Scientist: This site on GrdX from Facklamia hominis mixes greasy side chains with acidic ones along a helix flanked by loops. How does a minibinder cover the former without stranding the charges away from water?

Target: MQIITNNPMVKEKIKSCPVEFIDGTYADVFKETKRLVVEERLVILTHPLSGSIKPNETYYKSILITTTQLQQIDMESLDLIDNALDVYEKFNKNRKTPQWTPQILEDFADIDLDLIENALSRIRFSPELRFK

Starting binder: SIEEQKEMVSELIDKLLDLIKRLEKLDSKKSKILDKPVRRFFKKSYKRFARYFEFVAFSGIEDDEVFEEMFNEAEKQLEEFKKEVEEEENQ

Modelled complex:
């Protein structure tokens, strides 16, 4: 398993699995994840919008995916990431992501770290509990 | 519905973030004392609701009574913090 993230706290603090850090936006995390699903046939293990009450509330996103490739594109993963991109574009059309202070950005980074740590623990012990 | 519940939580979170911004604007001794508890409550509430919605997505199991209890508790605490911020703004 590996994490695709733009959250510097995840890059710094997660040592238990590989982390691909994206120096970019929330959308850049989705775009790289889609590339990995399509080009590398990797599988999404956490819902791309998981932990977001609204997709445009935070700058940070972490997604858990496999490291082992399938023989074919996982169509469920492709549907998930395409749907997530569509939802994100709908909310981003209105520029709903506020200009948060550094303190609030840190709070959102801390939230994102907590959520991906919880997902890592859950999926490692029960791989069949990946979101559906 | 889960979508209605998410909207309710989003509104509550927006109100909490508004309180944090208002406290930062005040820049007073009392607003600095309030800042940490309000931000701690914001993070705790966000995590708790996000975990609930993630659990529903994983399991397909919804529990409207648990959600209502969590939401009512959070709303009550939000109103208490809102009163404290308003009192500080009026000084």
């Amino acid at each position: 398993m590996q994490i695709i993230t733009n959250n510097p706290m995840v890059k710094e603090k997660i040592k238990s699995c590989p982390v691909e850090f994206i120096d970019g936006t929330y959308a850049d995390v989705f775009k790289e994840t889609k590339r990995l699903v399509v080009e590398e046939r990797l599988v999404i293990l956490t819902h791309p919008l998981s932990g977001s009450i609204k997709p445009n509330e935070t700058y940070y996103k972490s997604i858990l995916i496999t490291t082992t490739q399938l023989q074919q594109i996982d169509m469920e993963s492709l549907d998930l990431i395409d749907n997530a991109l569509d939802v994100y574009e709908k909310f981003n059309k209105n520029r709903k992501t506020p200009q948060w202070t550094p303190q609030i950005l840190e709070d959102f980074a801390d939230i994102d770290l907590d959520l991906i740590e919880n997902a890592l623990s859950r999926i490692r012990f029960s791989p069949e509990l990946r979101f559906k | 519905s889960i979508e209605e519940q998410k909207e309710m939580v989003s509104e509550l979170i927006d109100k909490l973030l508004d309180l944090i911004k208002r406290l930062e604007k005040l820049d007073s001794k009392k607003s600095k004392i309030l800042d940490k508890p309000v931000r701690r409550f914001f993070k705790k509430s966000y995590k708790r609701f996000a975990r609930y919605f993630e659990f529903v997505a994983f399991s397909g199991i919804e529990d409207d009574e648990v959600f209502e209890e969590m939401f009512n508790e959070a709303e009550k605490q939000l109103e208490e913090f809102k009163k404290e911020v308003e009192e500080e703004e009026n000084q």

Colleague: All structures and binding effects here are predictions, with no laboratory measurement behind them. Each round alters the template, the best binder so far. Substituted residues belong to the binder, their contact partners to the target.

Scientist: What about E54R+F58I? Glu54 hydrogen-bonds to Ser50, and Phe58 lies against Arg122, Leu129, Arg130 and Phe131.

Colleague: The pair is computed to be strongly unfavorable. No reliable pose emerges, so contacts cannot explain it.

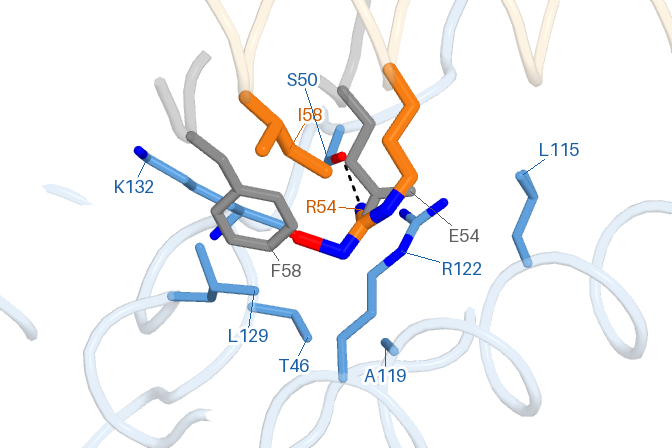
E54R+F58I near target Ser50 and Leu129, with old side chains gray, new ones orange and target residues blue. Throughout, dashed lines are the polar contacts of just the one model drawn; some don't hold up in repeat predictions, and the text doesn't count them.

Scientist: And L17M+E54K? Leu17 touches Trp100 and Ile104, while Glu54 bonds to Ser50.

Colleague: That is computed to be strongly unfavorable too. Met17 trades Ile104 for Pro98, and Lys54 leaves Ser50 for Leu115. Positive charge may suit position 54 poorly, though neither round isolates it.

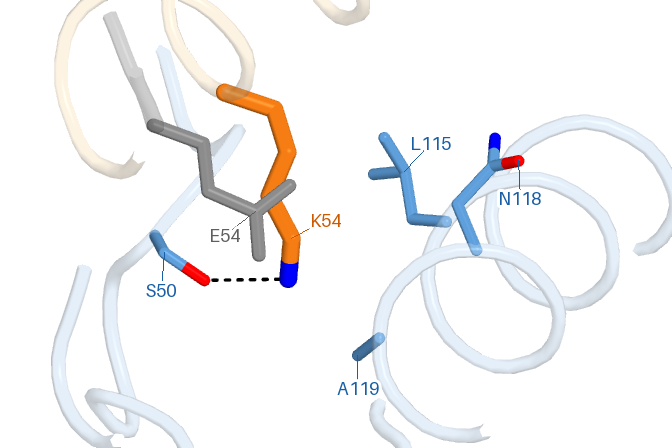
E54K near target Ser50 and Leu115.

Scientist: What does A50G do? Ala50 rests against Gly51 and Leu115.

Colleague: It is computed to be favorable and enters the template. Gly50 only grazes those residues and Ile53, while binder Lys47 gains a salt bridge to Asp110. Losing the methyl may let the helix settle better.

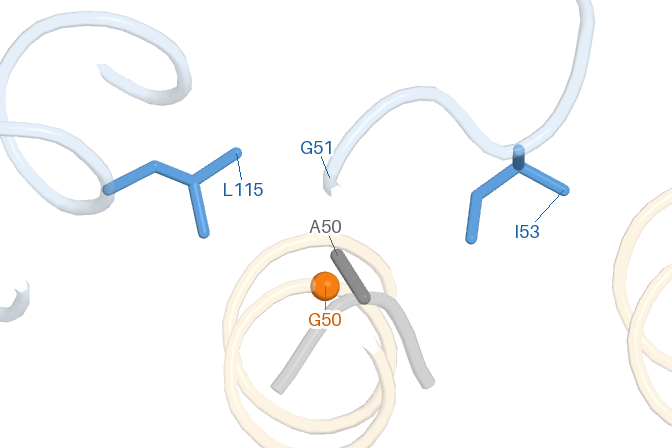
A50G beside target Gly51, Ile53 and Leu115.

Scientist: Take K6Y+R51H. Lys6 skims the loop around Ile53; Arg51 pairs with Asp114 and touches Asn118.

Colleague: Together they are computed to be unfavorable. Tyr6 meets Ile53, and His51 hydrogen-bonds to Asp114 and Asn118, perhaps a poor exchange for a salt bridge.

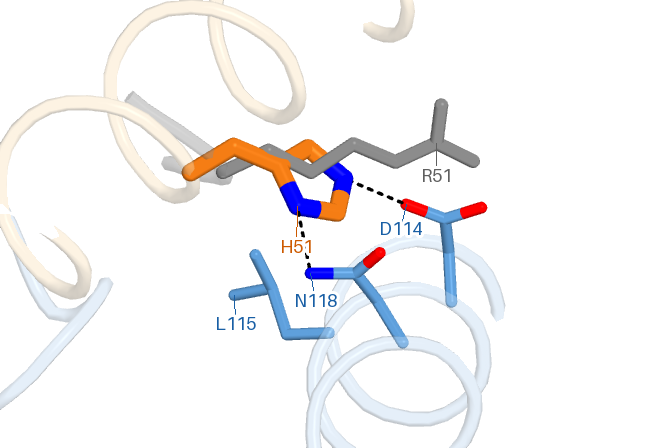
R51H with target Asp114, Leu115 and Asn118.

Scientist: And K6E+F42Y+R51Y? It alters those same positions plus Phe42, which sits against Asp107, Phe108 and Ile111.

Colleague: This set is computed to be strongly unfavorable. Glu6 grazes Ile53, Tyr42 keeps only Ile111, and Tyr51 hydrogen-bonds to Asp114. Lost packing and lost charge pairing could both contribute.

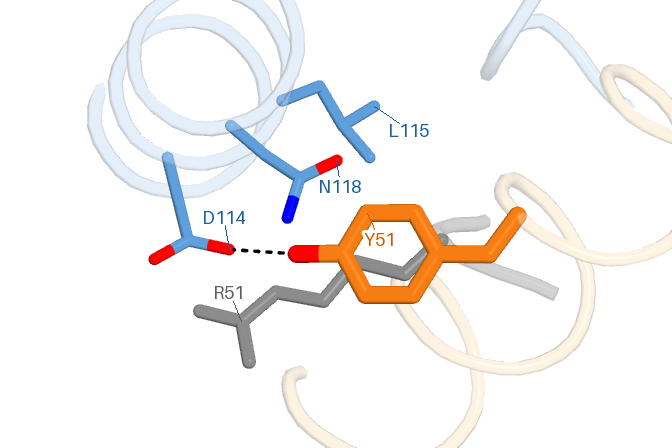
R51Y with target Asp114, Leu115 and Asn118.

Scientist: How about K43H+Y46G+F53L? Lys43 pairs with Asp107 and Asp110. Tyr46 contacts Ile53, Phe108 and Ile111 and bonds to the Ile53 backbone. Binder Phe53 also touches Ile53.

Colleague: The result is computed to be strongly unfavorable. All three replacements make only glancing contact, and removing the tyrosine ring probably leaves a cavity.

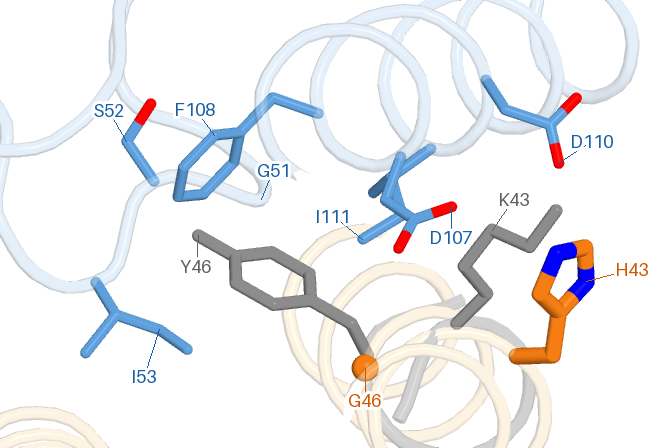
Y46G+K43H facing target Ile53, Asp107, Asp110 and Ile111.

Scientist: What if Y46T alone replaces that ring between Ile53, Phe108 and Ile111?

Colleague: It is computed to be unfavorable. Thr46 retains only Ile111, apparently being too short to span the target's helix and loop.

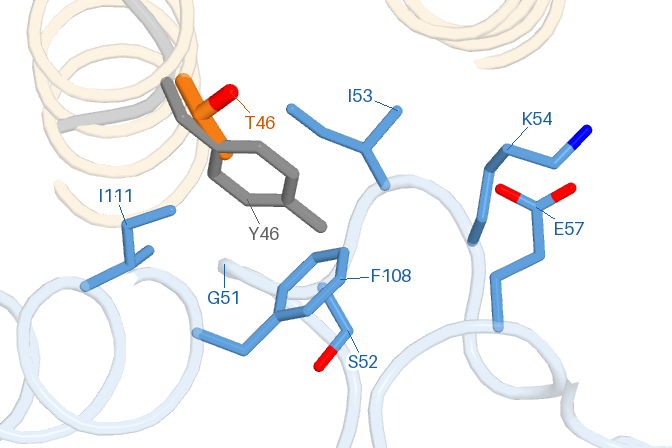
Y46T among target Ile53, Phe108 and Ile111.

Scientist: And Y46L, at the same spot?

Colleague: Leucine is also computed to be unfavorable. It reaches Phe108 and Ile111 but loses Ile53 and the backbone bond, suggesting that greasiness cannot replace tyrosine's reach.

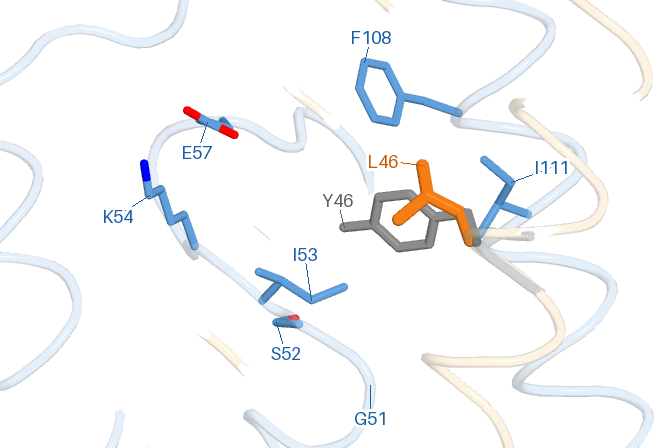
Y46L among target Ile53, Phe108 and Ile111.

Scientist: Consider R39S+F49V+F53I. Arg39 bonds to the Gln103 backbone and pairs with Asp107. Both phenylalanines touch target Ile53, Phe49 only lightly.

Colleague: The trio is computed to be strongly unfavorable, with no dependable pose. Losing arginine's polar links may matter, but the substitutions cannot be separated.

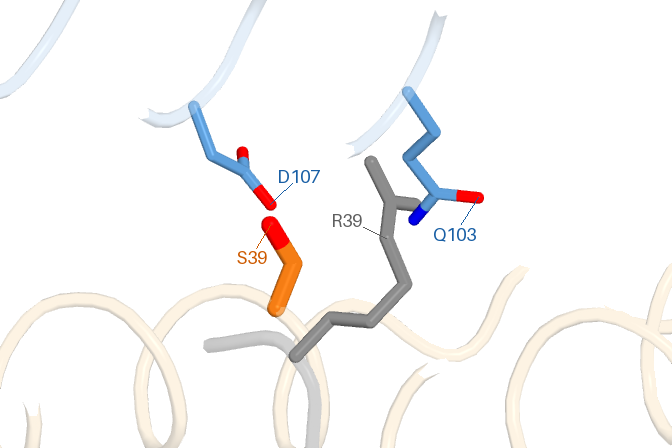
R39S beside target Gln103 and Asp107.

Scientist: What of F42H, changing the ring against Asp107, Phe108 and Ile111?

Colleague: By itself it is computed to be strongly unfavorable. The binder's placement becomes uncertain; a smaller, polar ring presumably suits this largely hydrophobic patch badly.

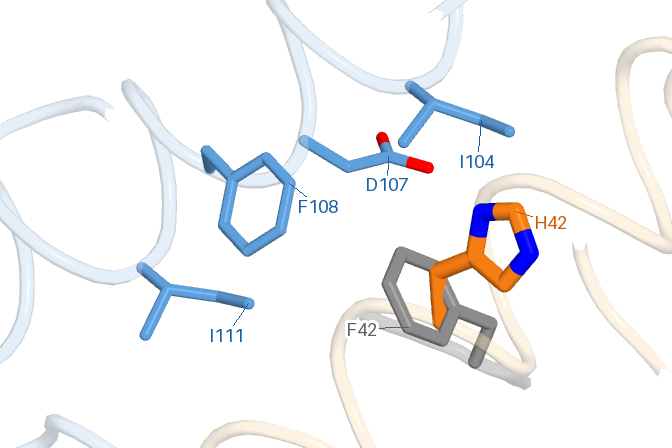
F42H near target Asp107, Phe108 and Ile111.

Scientist: And F53N, where binder Phe53 leans on target Ile53?

Colleague: That is computed to be roughly neutral, so the template stays. Asn53 merely brushes Ser50 and Ile53, implying that this ring contributes little.

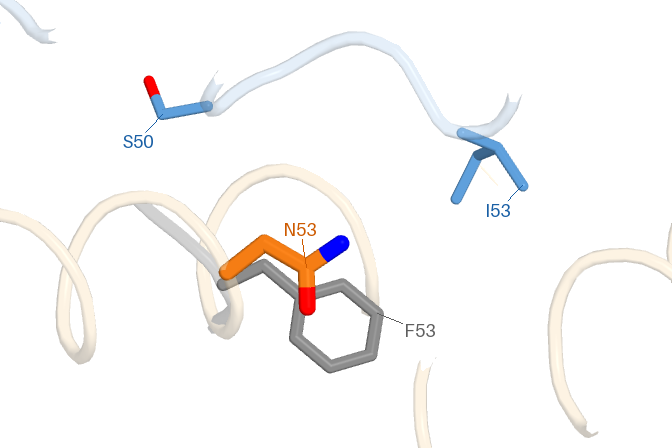
F53N beside target Ser50 and Ile53.

Scientist: How does K47H+G50N+F58Q fare? Lys47 contacts Asp110, Ile111 and Asp114, Gly50 skims Gly51, and Phe58 covers the patch around Leu129.

Colleague: It is computed to be unfavorable. His47 bonds to Asp114 and Asn50 to the Gly51 backbone, but Gln58 has no stable partner, and binder positions 47 and 51 lose their salt bridges. Those losses probably outweigh the new bonds.

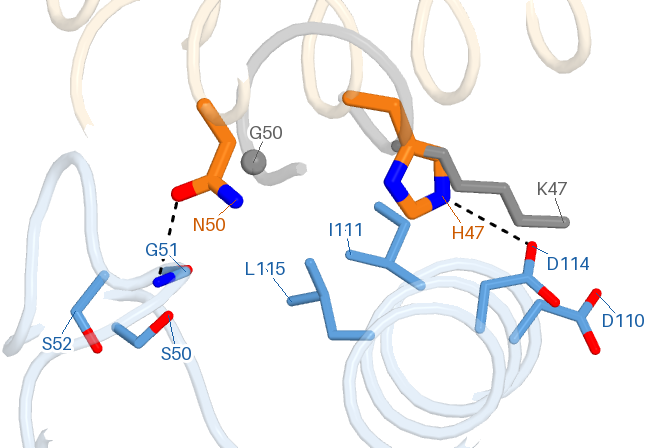
K47H+G50N near target Gly51, Asp110 and Asp114.

Scientist: And D14E+E24P? Asp14 pairs with Lys54 close to the like-charged Glu57; Glu24 grazes Thr101 and Ile104.

Colleague: The effect is computed to be about neutral, and neither is kept. Glu14 adds a salt bridge to Arg95, while Pro24 loses contact. Proline's strain on the helix might offset any gain.

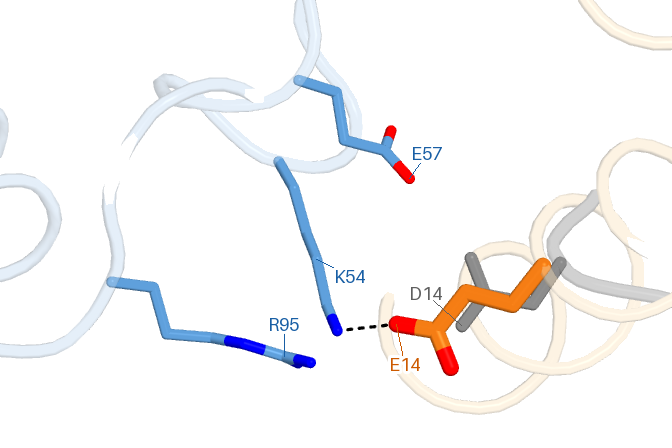
D14E with target Lys54, Glu57 and Arg95.

Scientist: What about F42Y alone, where Phe42 meets Asp107, Phe108 and Ile111?

Colleague: One added hydroxyl is computed to be strongly unfavorable. No trustworthy pose remains. As with histidine, burying a polar group may be the cost.

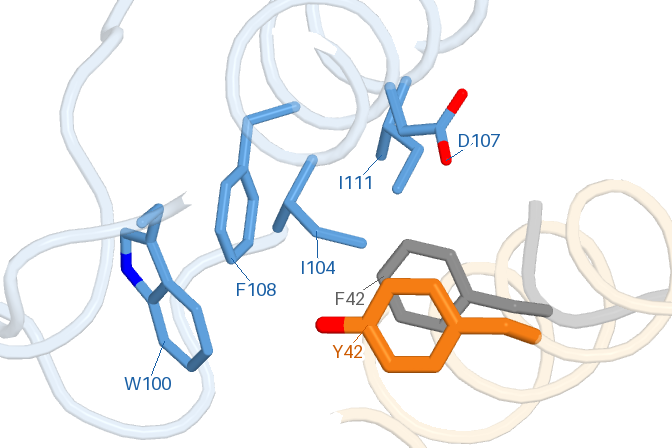
F42Y near target Ile104, Phe108 and Ile111.

Scientist: Take K6E+E24F. Lys6 skims the Ile53 loop, and Glu24 skims Thr101 and Ile104.

Colleague: These are computed to be essentially neutral and are not retained. Neither new side chain holds a contact, which fits peripheral positions.

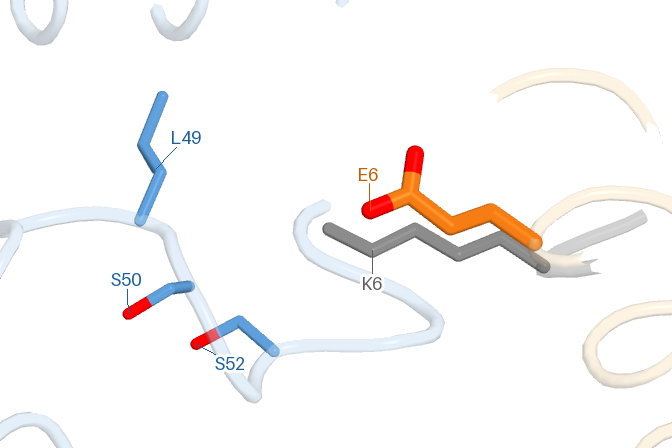
K6E near target Leu49, Ser50 and Ser52.

Scientist: And L17V+A57W+G60S? Leu17 rests on Trp100, Ala57 brushes His47 and Ser50, and Gly60, in a loop, has no regular partner.

Colleague: The combination is computed to be strongly unfavorable. Val17 hardly reaches Trp100, Trp57 meets Phe91, and Ser60 stays unengaged. Lost reach at 17 or excess bulk at 57 could be responsible.

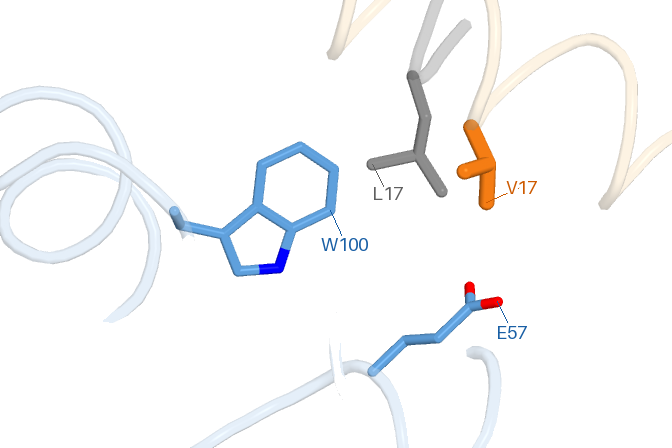
L17V near target Glu57 and Trp100, with the old binder overlaid on the new pose.

Scientist: What about D35L+E54Q? Asp35 has no lasting contact, and Glu54 lies against Ser50.

Colleague: The pair is computed to be favorable, and both join the template. Leu35 remains unengaged, while Gln54 keeps Ser50, touches Leu115 and bonds to its backbone. An amide can donate a hydrogen bond where a carboxylate cannot, a plausible reason, though Leu35 may contribute.

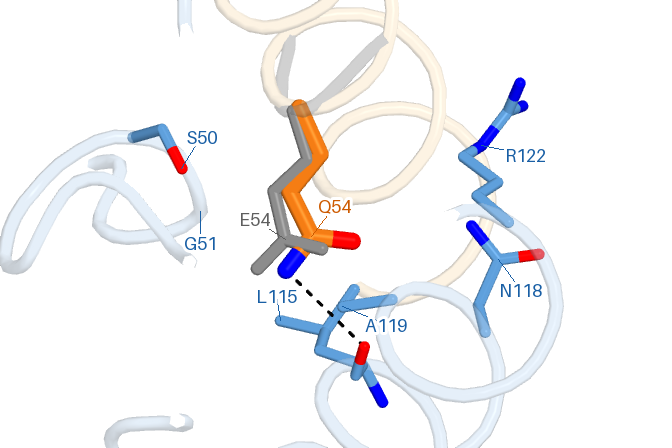
E54Q with target Ser50, Leu115 and Asn118.

Scientist: And K21Q+K43R+A57T? Lys21 grazes Trp100, Lys43 pairs with Asp107 and Asp110 and touches Ile111, and Ala57 brushes Ser50.

Colleague: This group is computed to be favorable and is carried forward. Gln21 skims Trp100 and Ile104, Arg43 keeps both salt bridges but leaves Ile111, and Thr57 nestles against His47 and Ser50. Binder Leu17 also gains Ile104. Snugger packing may explain it, but no substitution earns sole credit.

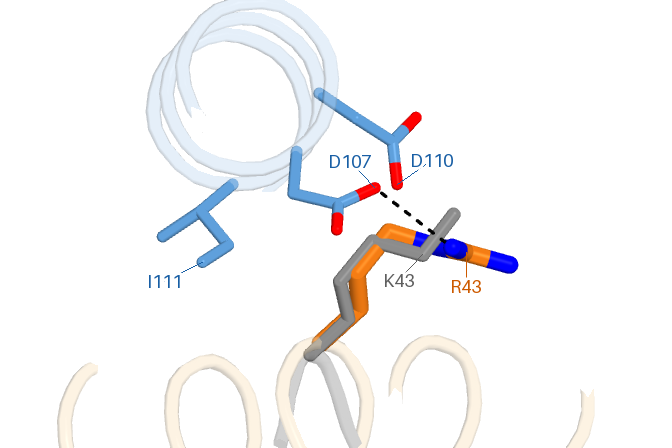
K43R facing target Asp107, Asp110 and Ile111.

Scientist: Which design comes out best overall?

Colleague: The one carrying K21Q+D35L+K43R+A50G+E54Q+A57T. It is computed to be far more favorable than the start, with a confidently predicted interface.

Final binder: SIEEQKEMVSELIDKLLDLIQRLEKLDSKKSKILLKPVRRFFRKSYKRFGRYFQFVTFSGIEDDEVFEEMFNEAEKQLEEFKKEVEEEENQ

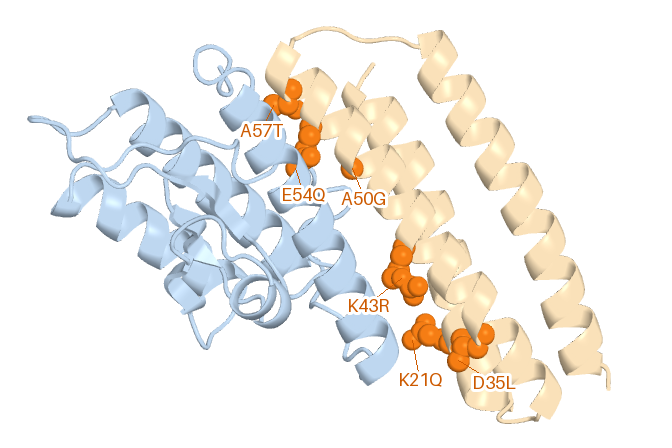
The final complex, with target pale blue, binder pale orange and substituted side chains as orange spheres.

Scientist: So what does this target want from a binder?

Colleague: The predictions favor an aromatic center: binder Phe42 against target Phe108 and Ile111, and Tyr46 reaching across to Ile53, with tiny Gly50 nearby. Single substitutions support all three.

The other preferences rest on combined substitutions and are less certain. Positive side chains at binder positions 39, 43, 47 and 51 match target Glu106, Asp107, Asp110 and Asp114. Leu17 covers Trp100 and Ile104, neutral Gln54 bonds to Leu115 and Asn118, compact Thr57 fits by His47 and Ser50, and Phe58 lies on Arg122 and Leu129. Binder positions 24 and 53 appear more tolerant.

The predictions argue against polar rings at 42 and shorter side chains at 46, and more tentatively against positive charge at 54, great bulk at 57 and trading salt bridges for neutral hydrogen bonds.